# Designing a minibinder against very short patch repair endonuclease

The target was bacterial very short patch repair endonuclease, an enzyme that nicks DNA at T:G mismatches. The site comprised its N-terminal helix, several other helices and neighboring loops, mixing hydrophobic side chains with charged, often basic ones.

Target sequence: MDTVDKQTRSNIMSSVGQKDTGPEKILRSALHRHGLRYRLHDRTLPGSPDLIFPRYKTAVFVHGCYWHSHGCYRSTVPKTRLEFWTDKFKANKVRDQRKNDLLLDAGWRVLVVWECALVGKSSFPFDKIASKVVGWLNGNDNFGAIPC

Starting binder, a helical protein of 94 residues: MSEEEKRERINALLRLLASLHAALMRAAGGMSLFDFARRRLGGDAERASDFLQDMGMIVEMIMEFKEKGASEAEIDELERELRSFERAVRRLLQ

Modelled complex:
């Protein structure tokens, strides 16, 4: 497999997993409308979380349900080459867990907001998204997900 | 089908996908492909997400086929998926 092929894959996958994706924008719009103060994070934190709440010492990852293997209706596994996909999703889960553990070990709380909470038939109403996040932030858990 | 013919078919699939991606990027004009697709799909964020997911699944399978080889039947199925994706791209670009 040559360098041009790998660059082509990288360019395409960059578009698929772009920062500032639609689900991320929906979440940010809801937080902004609610007046909830957050920062878009650069890369000083392990795992490069999508945003942070410094006041709550919380890092947030917005995960696509397919690529991060949520287990919901959007988290299907292709029938062709099942071993390949199983291994790829397992590697993704291991990497996700490592990022979470590094942040938790550094004293950060970690919140995962799944794509299905933000888009699609099971999504929360837009006006409820920020309150779900605030509800979690005001609790005592160091790790959690929306939807739980 | 010979192994060389299989490689040529797989290479052609990657070239087609790359050309579709380039056309989408040109049409988006600096906008993210998610936002572009969502706007063209009447604001439907779920369909836009599905569209990008399909593109990612196809390129990953192409790369797996290039690395590990593939049967003719596997190549036929991937080509059908790519042609379906191509039709979706054409509808977005209209």
């Amino acid at each position: 497999m040559d360098t041009v092929d790998k660059q082509t894959r990288s360019n395409i996958m960059s578009s698929v997993g772009q920062k500032d994706t639609g689900p991320e924008k929906i979440l940010r719009s809801a937080l902004h409308r609610h007046g909830l103060r957050y920062r878009l994070h650069d890369r000083t934190l392990p795992g490069s979380p999508d945003l942070i709440f410094p006041r709550y010492k919380t890092a947030v990852f917005v995960h696509g349900c397919y690529w991060h293997s949520h287990g919901c209706y959007r988290s299907t596994v292709p029938k062709t080459r099942l071993e390949f996909w199983t291994d790829k999703f397992k590697a993704n889960k291991v990497r996700d867990q490592r990022k979470n553990d590094l942040l938790l070990d550094a004293g950060w709380r970690v919140l995962v907001v799944w794509e299905c909470a933000l888009v699609g038939k099971s999504s929360f109403p837009f006006d409820k998204i920020a309150s779900k996040v605030v509800g979690w932030l005001n609790g005592n858990d160091n790790f959690g997900a929306i939807p739980c | 089908m010979s192994e060389e013919e299989k490689r040529e078919r797989i290479n052609a699939l990657l070239r087609l996908l790359a050309s579709l991606h380039a056309a989408l990027m040109r049409a988006a004009g600096g906008m993210s492909l998610f936002d572009f697709a969502r706007r063209r799909l009447g604001g439907d964020a779920e369909r836009a997400s599905d569209f990008l997911q399909d593109m990612g699944m196809i390129v990953e399978m192409i790369m797996e086929f290039k690395e590990k080889g593939a049967s003719e039947a596997e190549i036929d199925e991937l080509e059908r998926e790519l042609r379906s994706f191509e039709r979706a791209v054409r509808r977005l670009l209209q």

All structures and binding outcomes described here were computed rather than measured. Each mutant was made from, and compared with, the working design, meaning the best design up to that point.

## 1. Position 55

Glutamate in place of Met55, in the binder's third helix, was predicted to diminish binding severely. Methionine had rested against the target's Ile12, and the mutant could not be placed reliably on the target. Putting a charge against that hydrophobic side chain was probably costly.

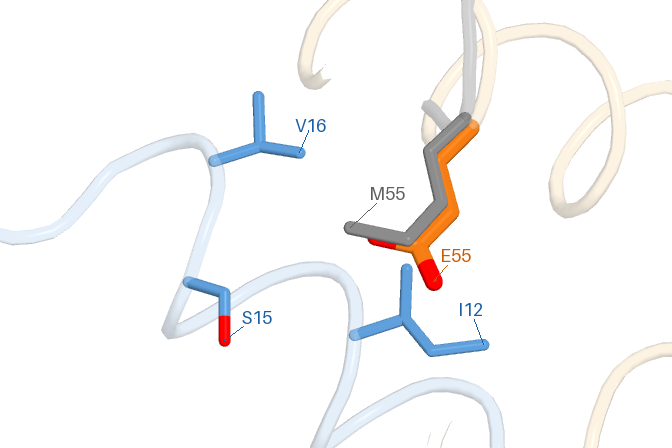
Glutamate in place of Met55 near target Ile12, Ser15 and Val16, with the old side chain gray, the new one orange and target residues blue, as in all close-ups. These views use one predicted model apiece and draw its polar contacts as dashes; the description keeps to bonds found in a majority of the models.

## 2. Positions 43, 49 and 53

This mutant combined histidine in place of loop residue Gly43 with glycine in place of Ser49 and glutamate in place of Gln53, both in the third helix. It ranked far lower, with no dependable binding geometry. Gly43 had made no steady contact, but Ser49 had hydrogen-bonded to target Arg74 and Glu115, and Gln53 had lain against target Tyr66. Glycine removes the hydroxyl and tends to destabilize helices, though no single edit could be blamed.

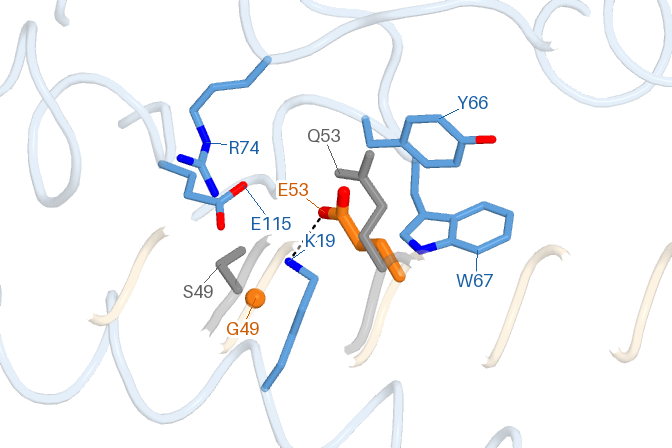
Glutamate in place of Gln53 and glycine in place of Ser49, with target Tyr66, Arg74 and Glu115.

## 3. Position 59

Isoleucine in place of Val59, in the third helix, was predicted to be tolerated, with no real gain. Both side chains touched target Arg9, Ile12 and Met13, so the extra carbon reached nothing new. Elsewhere, binder Leu14 and Asp35 lost packing against target Thr8 and Lys25, respectively. Valine stayed.

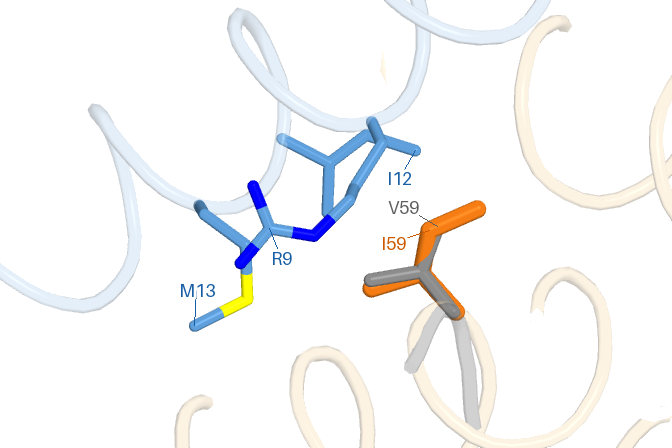
Isoleucine in place of Val59, with target Arg9, Ile12 and Met13.

## 4. Positions 14, 53 and 67

With alanine in place of Leu14 in the first helix, plus tyrosine in place of Gln53 and lysine in place of Glu67 in the third, computed binding went down sharply. No convincing complex emerged. Leu14 had covered target Asp5 and Thr8, Gln53 had met Tyr66, and Glu67 had only grazed Met1. Lost leucine packing or crowding by tyrosine were both plausible causes.

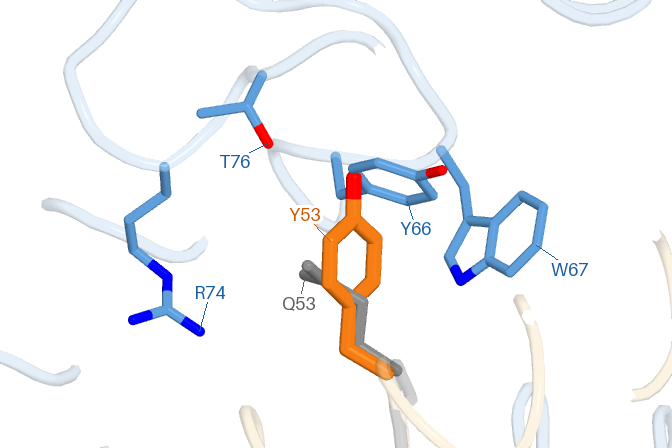
Tyrosine in place of Gln53, laid onto the earlier design's pose, with target Tyr66, Trp67, Arg74 and Thr76.

## 5. Position 21

Leucine in place of His21, in the first helix, was expected to hurt badly. Histidine had nestled against target Asn11 and Ile12 and hydrogen-bonded to Ser15, whereas the mutant's position on the target was uncertain. Leucine's side chain cannot form that bond, suggesting that this partly polar spot needed more than hydrophobic bulk.

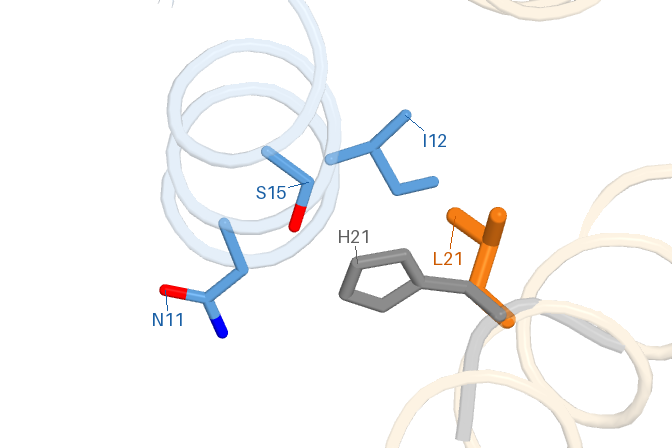
Leucine in place of His21, laid onto the earlier design's pose, with target Asn11, Ile12 and Ser15.

## 6. Position 34

Tryptophan in place of Phe34, in the second helix, was predicted to boost binding greatly. Phenylalanine had lain over target Gly22 and Pro23; the larger indole kept both and reached Ile26, probably burying more hydrophobic surface. Binder Glu60 also gained packing against target Arg9, while Asp35 lost its packing on target Lys25 and Ser49 its hydrogen bond to target Arg74. This mutant became the working design.

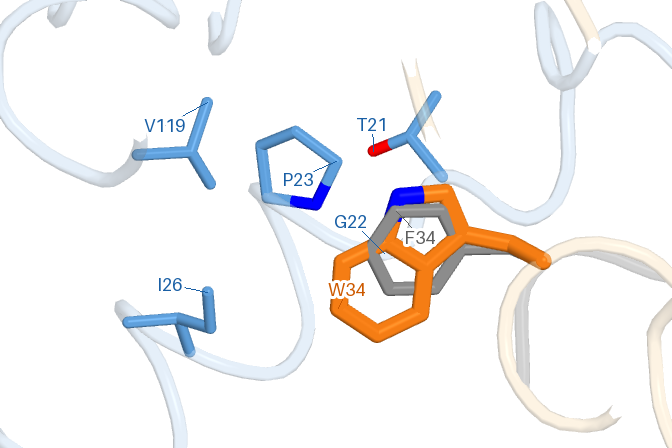
Tryptophan in place of Phe34, with target Gly22, Pro23 and Ile26.

## 7. Position 59

Isoleucine in place of Val59, now alongside Trp34, left computed binding essentially unchanged. It again met target Arg9, Ile12 and Met13. Binder Met61 traded target Thr80 for Phe84, and Leu14 slipped off target Thr8. Either branched side chain appeared adequate, and valine was retained.

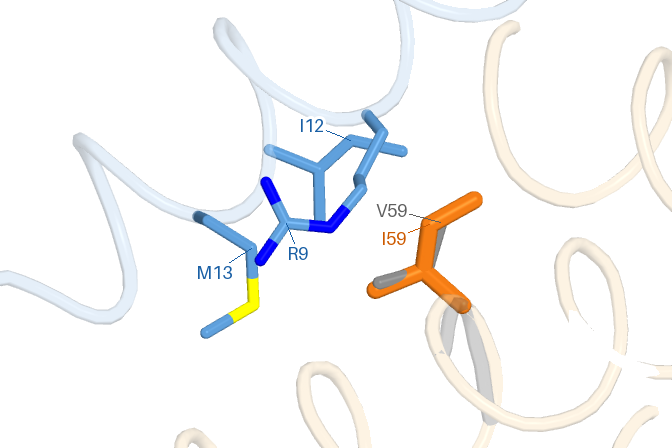
Isoleucine in place of Val59 beside target Arg9, Ile12 and Met13.

## 8. Position 25

A mutant with lysine in place of Met25, in the first helix, ranked level with the working design and was not kept. Both side chains only brushed target Ser15. A charge was presumably harmless this close to the interface's edge.

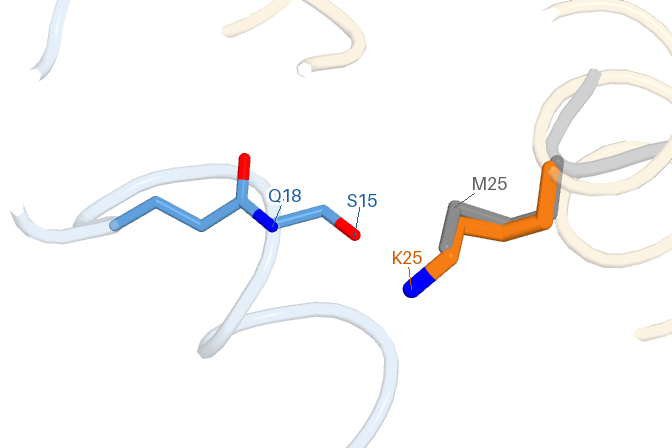
Lysine in place of Met25, with target Ser15 and Gln18.

## 9. Position 61

Glycine in place of Met61, in the third helix, was predicted to be damaging. Methionine had fitted against target Thr80, Arg81 and Trp85; glycine scarcely reached Arg81. Binder Glu77 picked up Thr80, but Glu60 lost Trp85, and both the Gly69 backbone hydrogen bond and the Glu74 salt bridge to target Arg81 disappeared. The methionine seemed to support a wider network of contacts.

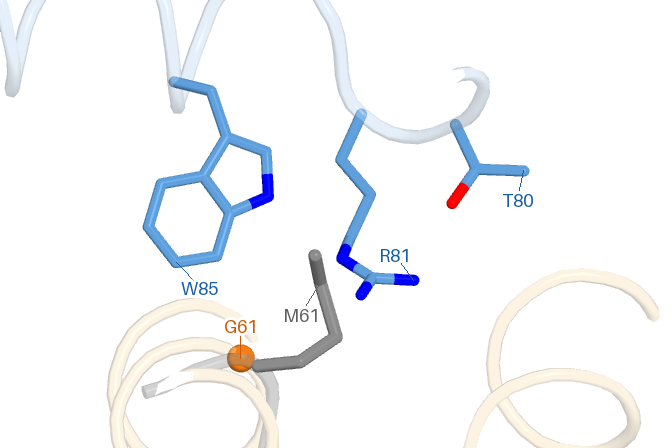
Glycine in place of Met61, with target Thr80, Arg81 and Trp85.

## 10. Position 53

Arginine in place of Gln53 was expected to help. Like glutamine, it lay against target Tyr66, although it brought a positive charge near target Arg74. Binder Ser32 also gained contact with target Thr21. Arginine can pair favorably with an aromatic ring, which may have outweighed the repulsion, but the contacts did not settle this. The edit joined the working design.

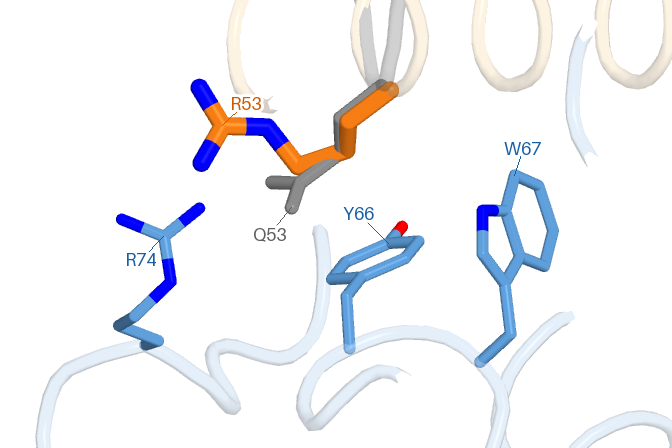
Arginine in place of Gln53, with target Tyr66, Trp67 and Arg74.

## 11. Positions 34, 65 and 68

Tyrosine in place of Trp34, together with methionine in place of Phe65 and aspartate in place of Lys68 in the third helix, ranked much lower. Tyrosine touched target Thr21, Gly22 and Pro23 but missed Ile26. Met65 only skimmed target Arg81, where phenylalanine had packed, and position 68 remained marginal. Binder Met57 gained target Pro78, while Glu60 lost Phe84. Losing the Ile26 contact was a likely contributor, though the edits were not separated.

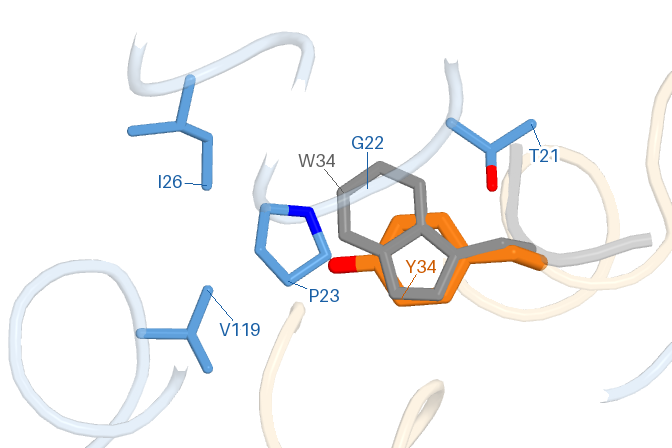
Tyrosine in place of Trp34, with target Thr21, Gly22, Pro23 and Ile26.

## 12. Position 25

Retested on the newer working design, lysine in place of Met25 was predicted to be neutral. Contact with target Ser15 remained faint, again suggesting a minor role for this position. Methionine stayed.

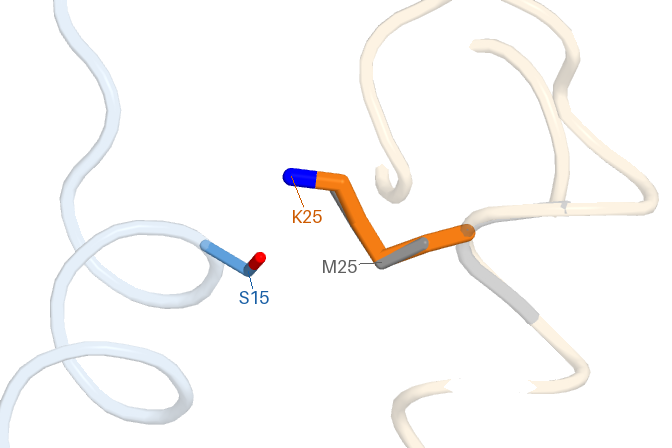
Lysine in place of Met25 beside target Ser15.

## 13. Position 60

Computed binding went down with proline in place of Glu60, in the third helix. Glutamate had formed salt bridges with target Arg9 and Lys88 while also lying against Met13, Trp67, Phe84 and Trp85. Proline kept only packing against Phe84, Trp85 and Lys88, and binder Met63 lost target Asp5. The missing charge and shorter reach probably mattered, and proline may also have strained the helix.

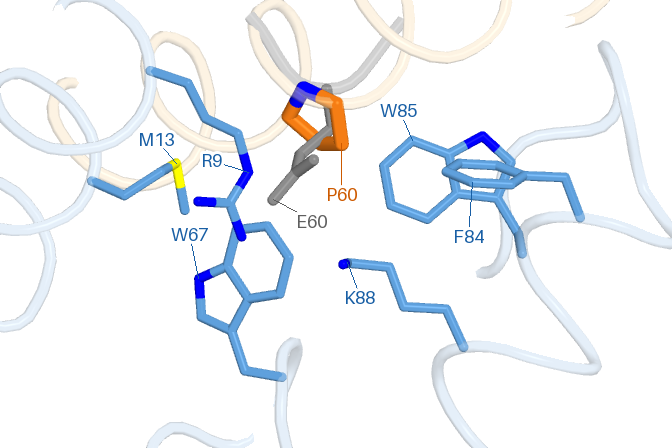
Proline in place of Glu60, with target Arg9, Met13, Trp67, Phe84, Trp85 and Lys88.

## 14. Positions 64, 65 and 81

Aspartate in place of Glu64 and methionine in place of Phe65, with methionine in place of Glu81 in the binder's fourth helix, were together predicted to be advantageous. Asp64 preserved the salt bridge to target Arg81 and the contact with Phe84. Met65 packed against Arg81, and binder position 81 made no steady contact before or after.

Elsewhere, binder Ser32 exchanged target Thr21 for a hydrogen bond to Lys25, Leu52 and Met57 gained target Val16 and Pro78, and Met61 lost Arg81. A subtly better overall fit was possible, but no edit could be credited alone. All three entered the working design.

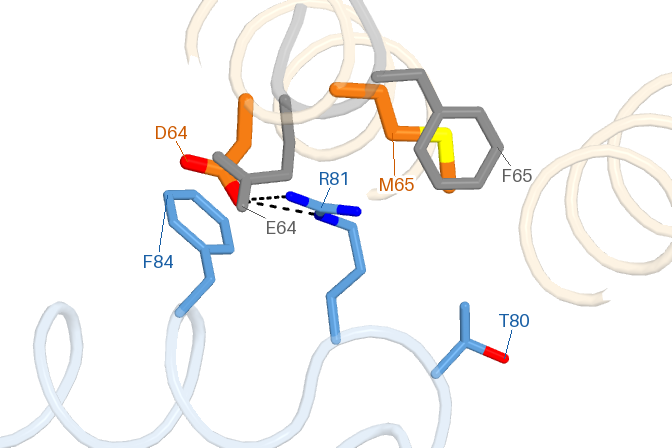
Aspartate in place of Glu64 and methionine in place of Phe65, with target Thr80, Arg81 and Phe84.

## 15. Position 77

Glutamine in place of Glu77, in the fourth helix, made no appreciable difference to predicted binding. Either residue hardly reached target Thr80, so the charge apparently mattered little. Binder Glu74 gained packing against target Arg81, but the edit was not adopted.

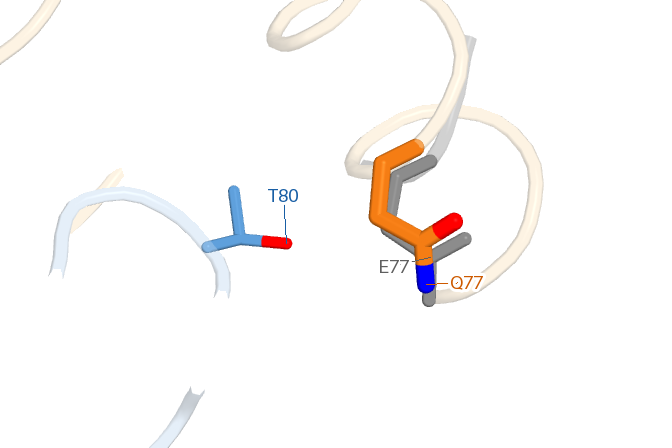
Glutamine in place of Glu77, with target Thr80.

## 16. Positions 34, 53 and 65

Phenylalanine in place of Trp34, glutamate in place of Arg53 and leucine in place of Met65 were jointly predicted to diminish binding substantially. Phe34 touched target Gly22 and Pro23 without reaching Ile26. Glu53 kept target Tyr66 and formed a salt bridge with Arg74, but approached the like-charged Glu115. Leu65 still rested on target Arg81.

Binder Ser49 gained a hydrogen bond to Glu115, while Ser32, Leu52 and Met57 lost target Lys25, Val16 and Tyr66, respectively. Giving up Trp34 and Arg53, each favorable alone, probably outweighed the new salt bridge.

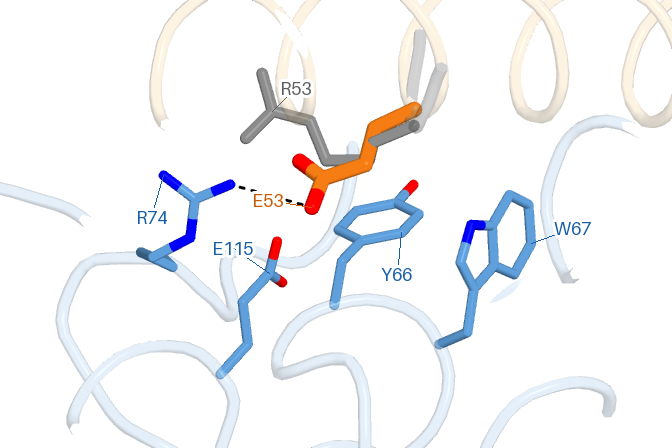
Glutamate in place of Arg53, with target Tyr66, Arg74 and Glu115.

## 17. Positions 33, 52 and 60

The mutant with phenylalanine in place of Leu33 in the second helix, methionine in place of Leu52 in the third and tyrosine in place of Glu60 ranked lower. Phe33 kept target Ser15, while Met52 loosened its hold on target Val16, which binder Met55 picked up. Tyr60 preserved glutamate's packing but neither salt bridge. Binder Val59 and Met63 also lost target Arg9 and Asp5, respectively. As with proline, the missing charge was a plausible cause, although the accompanying edits may have contributed.

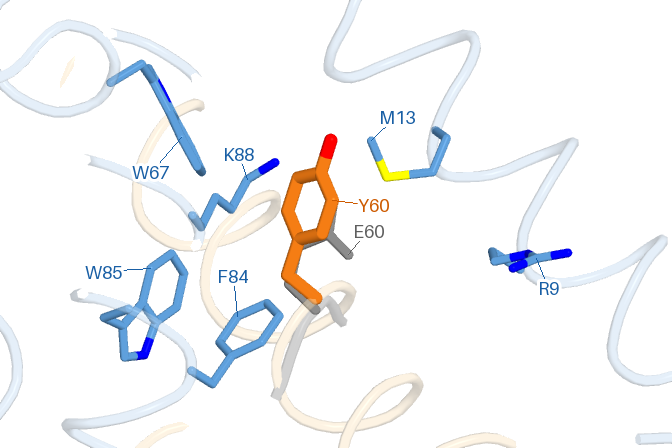
Tyrosine in place of Glu60, with target Arg9, Met13, Trp67, Phe84, Trp85 and Lys88.

## The resulting design

Mutant 14 was the best overall, ranking far higher than the start, with a confidently predicted interface. It carried Trp34, Arg53, Asp64, Met65 and Met81.

Final sequence: MSEEEKRERINALLRLLASLHAALMRAAGGMSLWDFARRRLGGDAERASDFLRDMGMIVEMIMDMKEKGASEAEIDELERMLRSFERAVRRLLQ

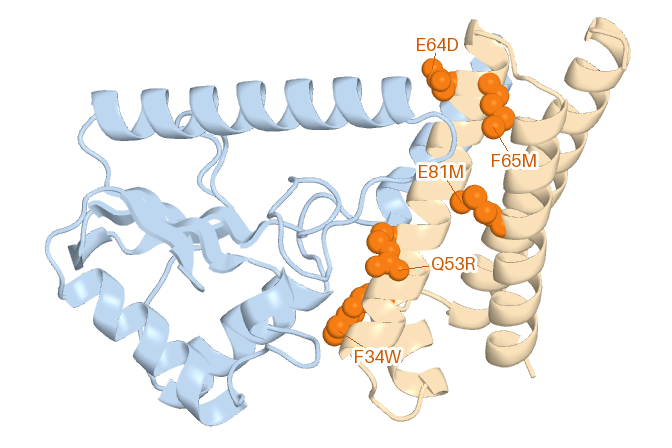
The whole final complex, with the target pale blue, the binder pale orange and side chains that differ from the start as orange spheres.

## What the predictions favored

Against the target's N-terminal helix, the predictions favored hydrophobic Met55 on Ile12, valine or isoleucine at binder position 59, and His21 hydrogen-bonding to Ser15. Tryptophan was preferred at binder position 34, where it reached target Ile26, and arginine at 53, against target Tyr66.

The binder's third helix carried most of the interface. Its preferred arrangement paired acidic Glu60 with target Arg9 and Lys88, and set the long hydrophobic Met61 against target Thr80 and Trp85. Acids at binder positions 64 and 74 met target Arg81, and those at 46 and 50 met target Arg74, though none was edited alone. Binder positions 25 and 77 accepted the changes in charge that were tried.

The predictions argued against glutamate at binder position 55, leucine at 21, glycine at 61, smaller rings at 34 and removing the acid at 60. Glutamate at 53 also warranted caution, though it appeared only alongside other edits.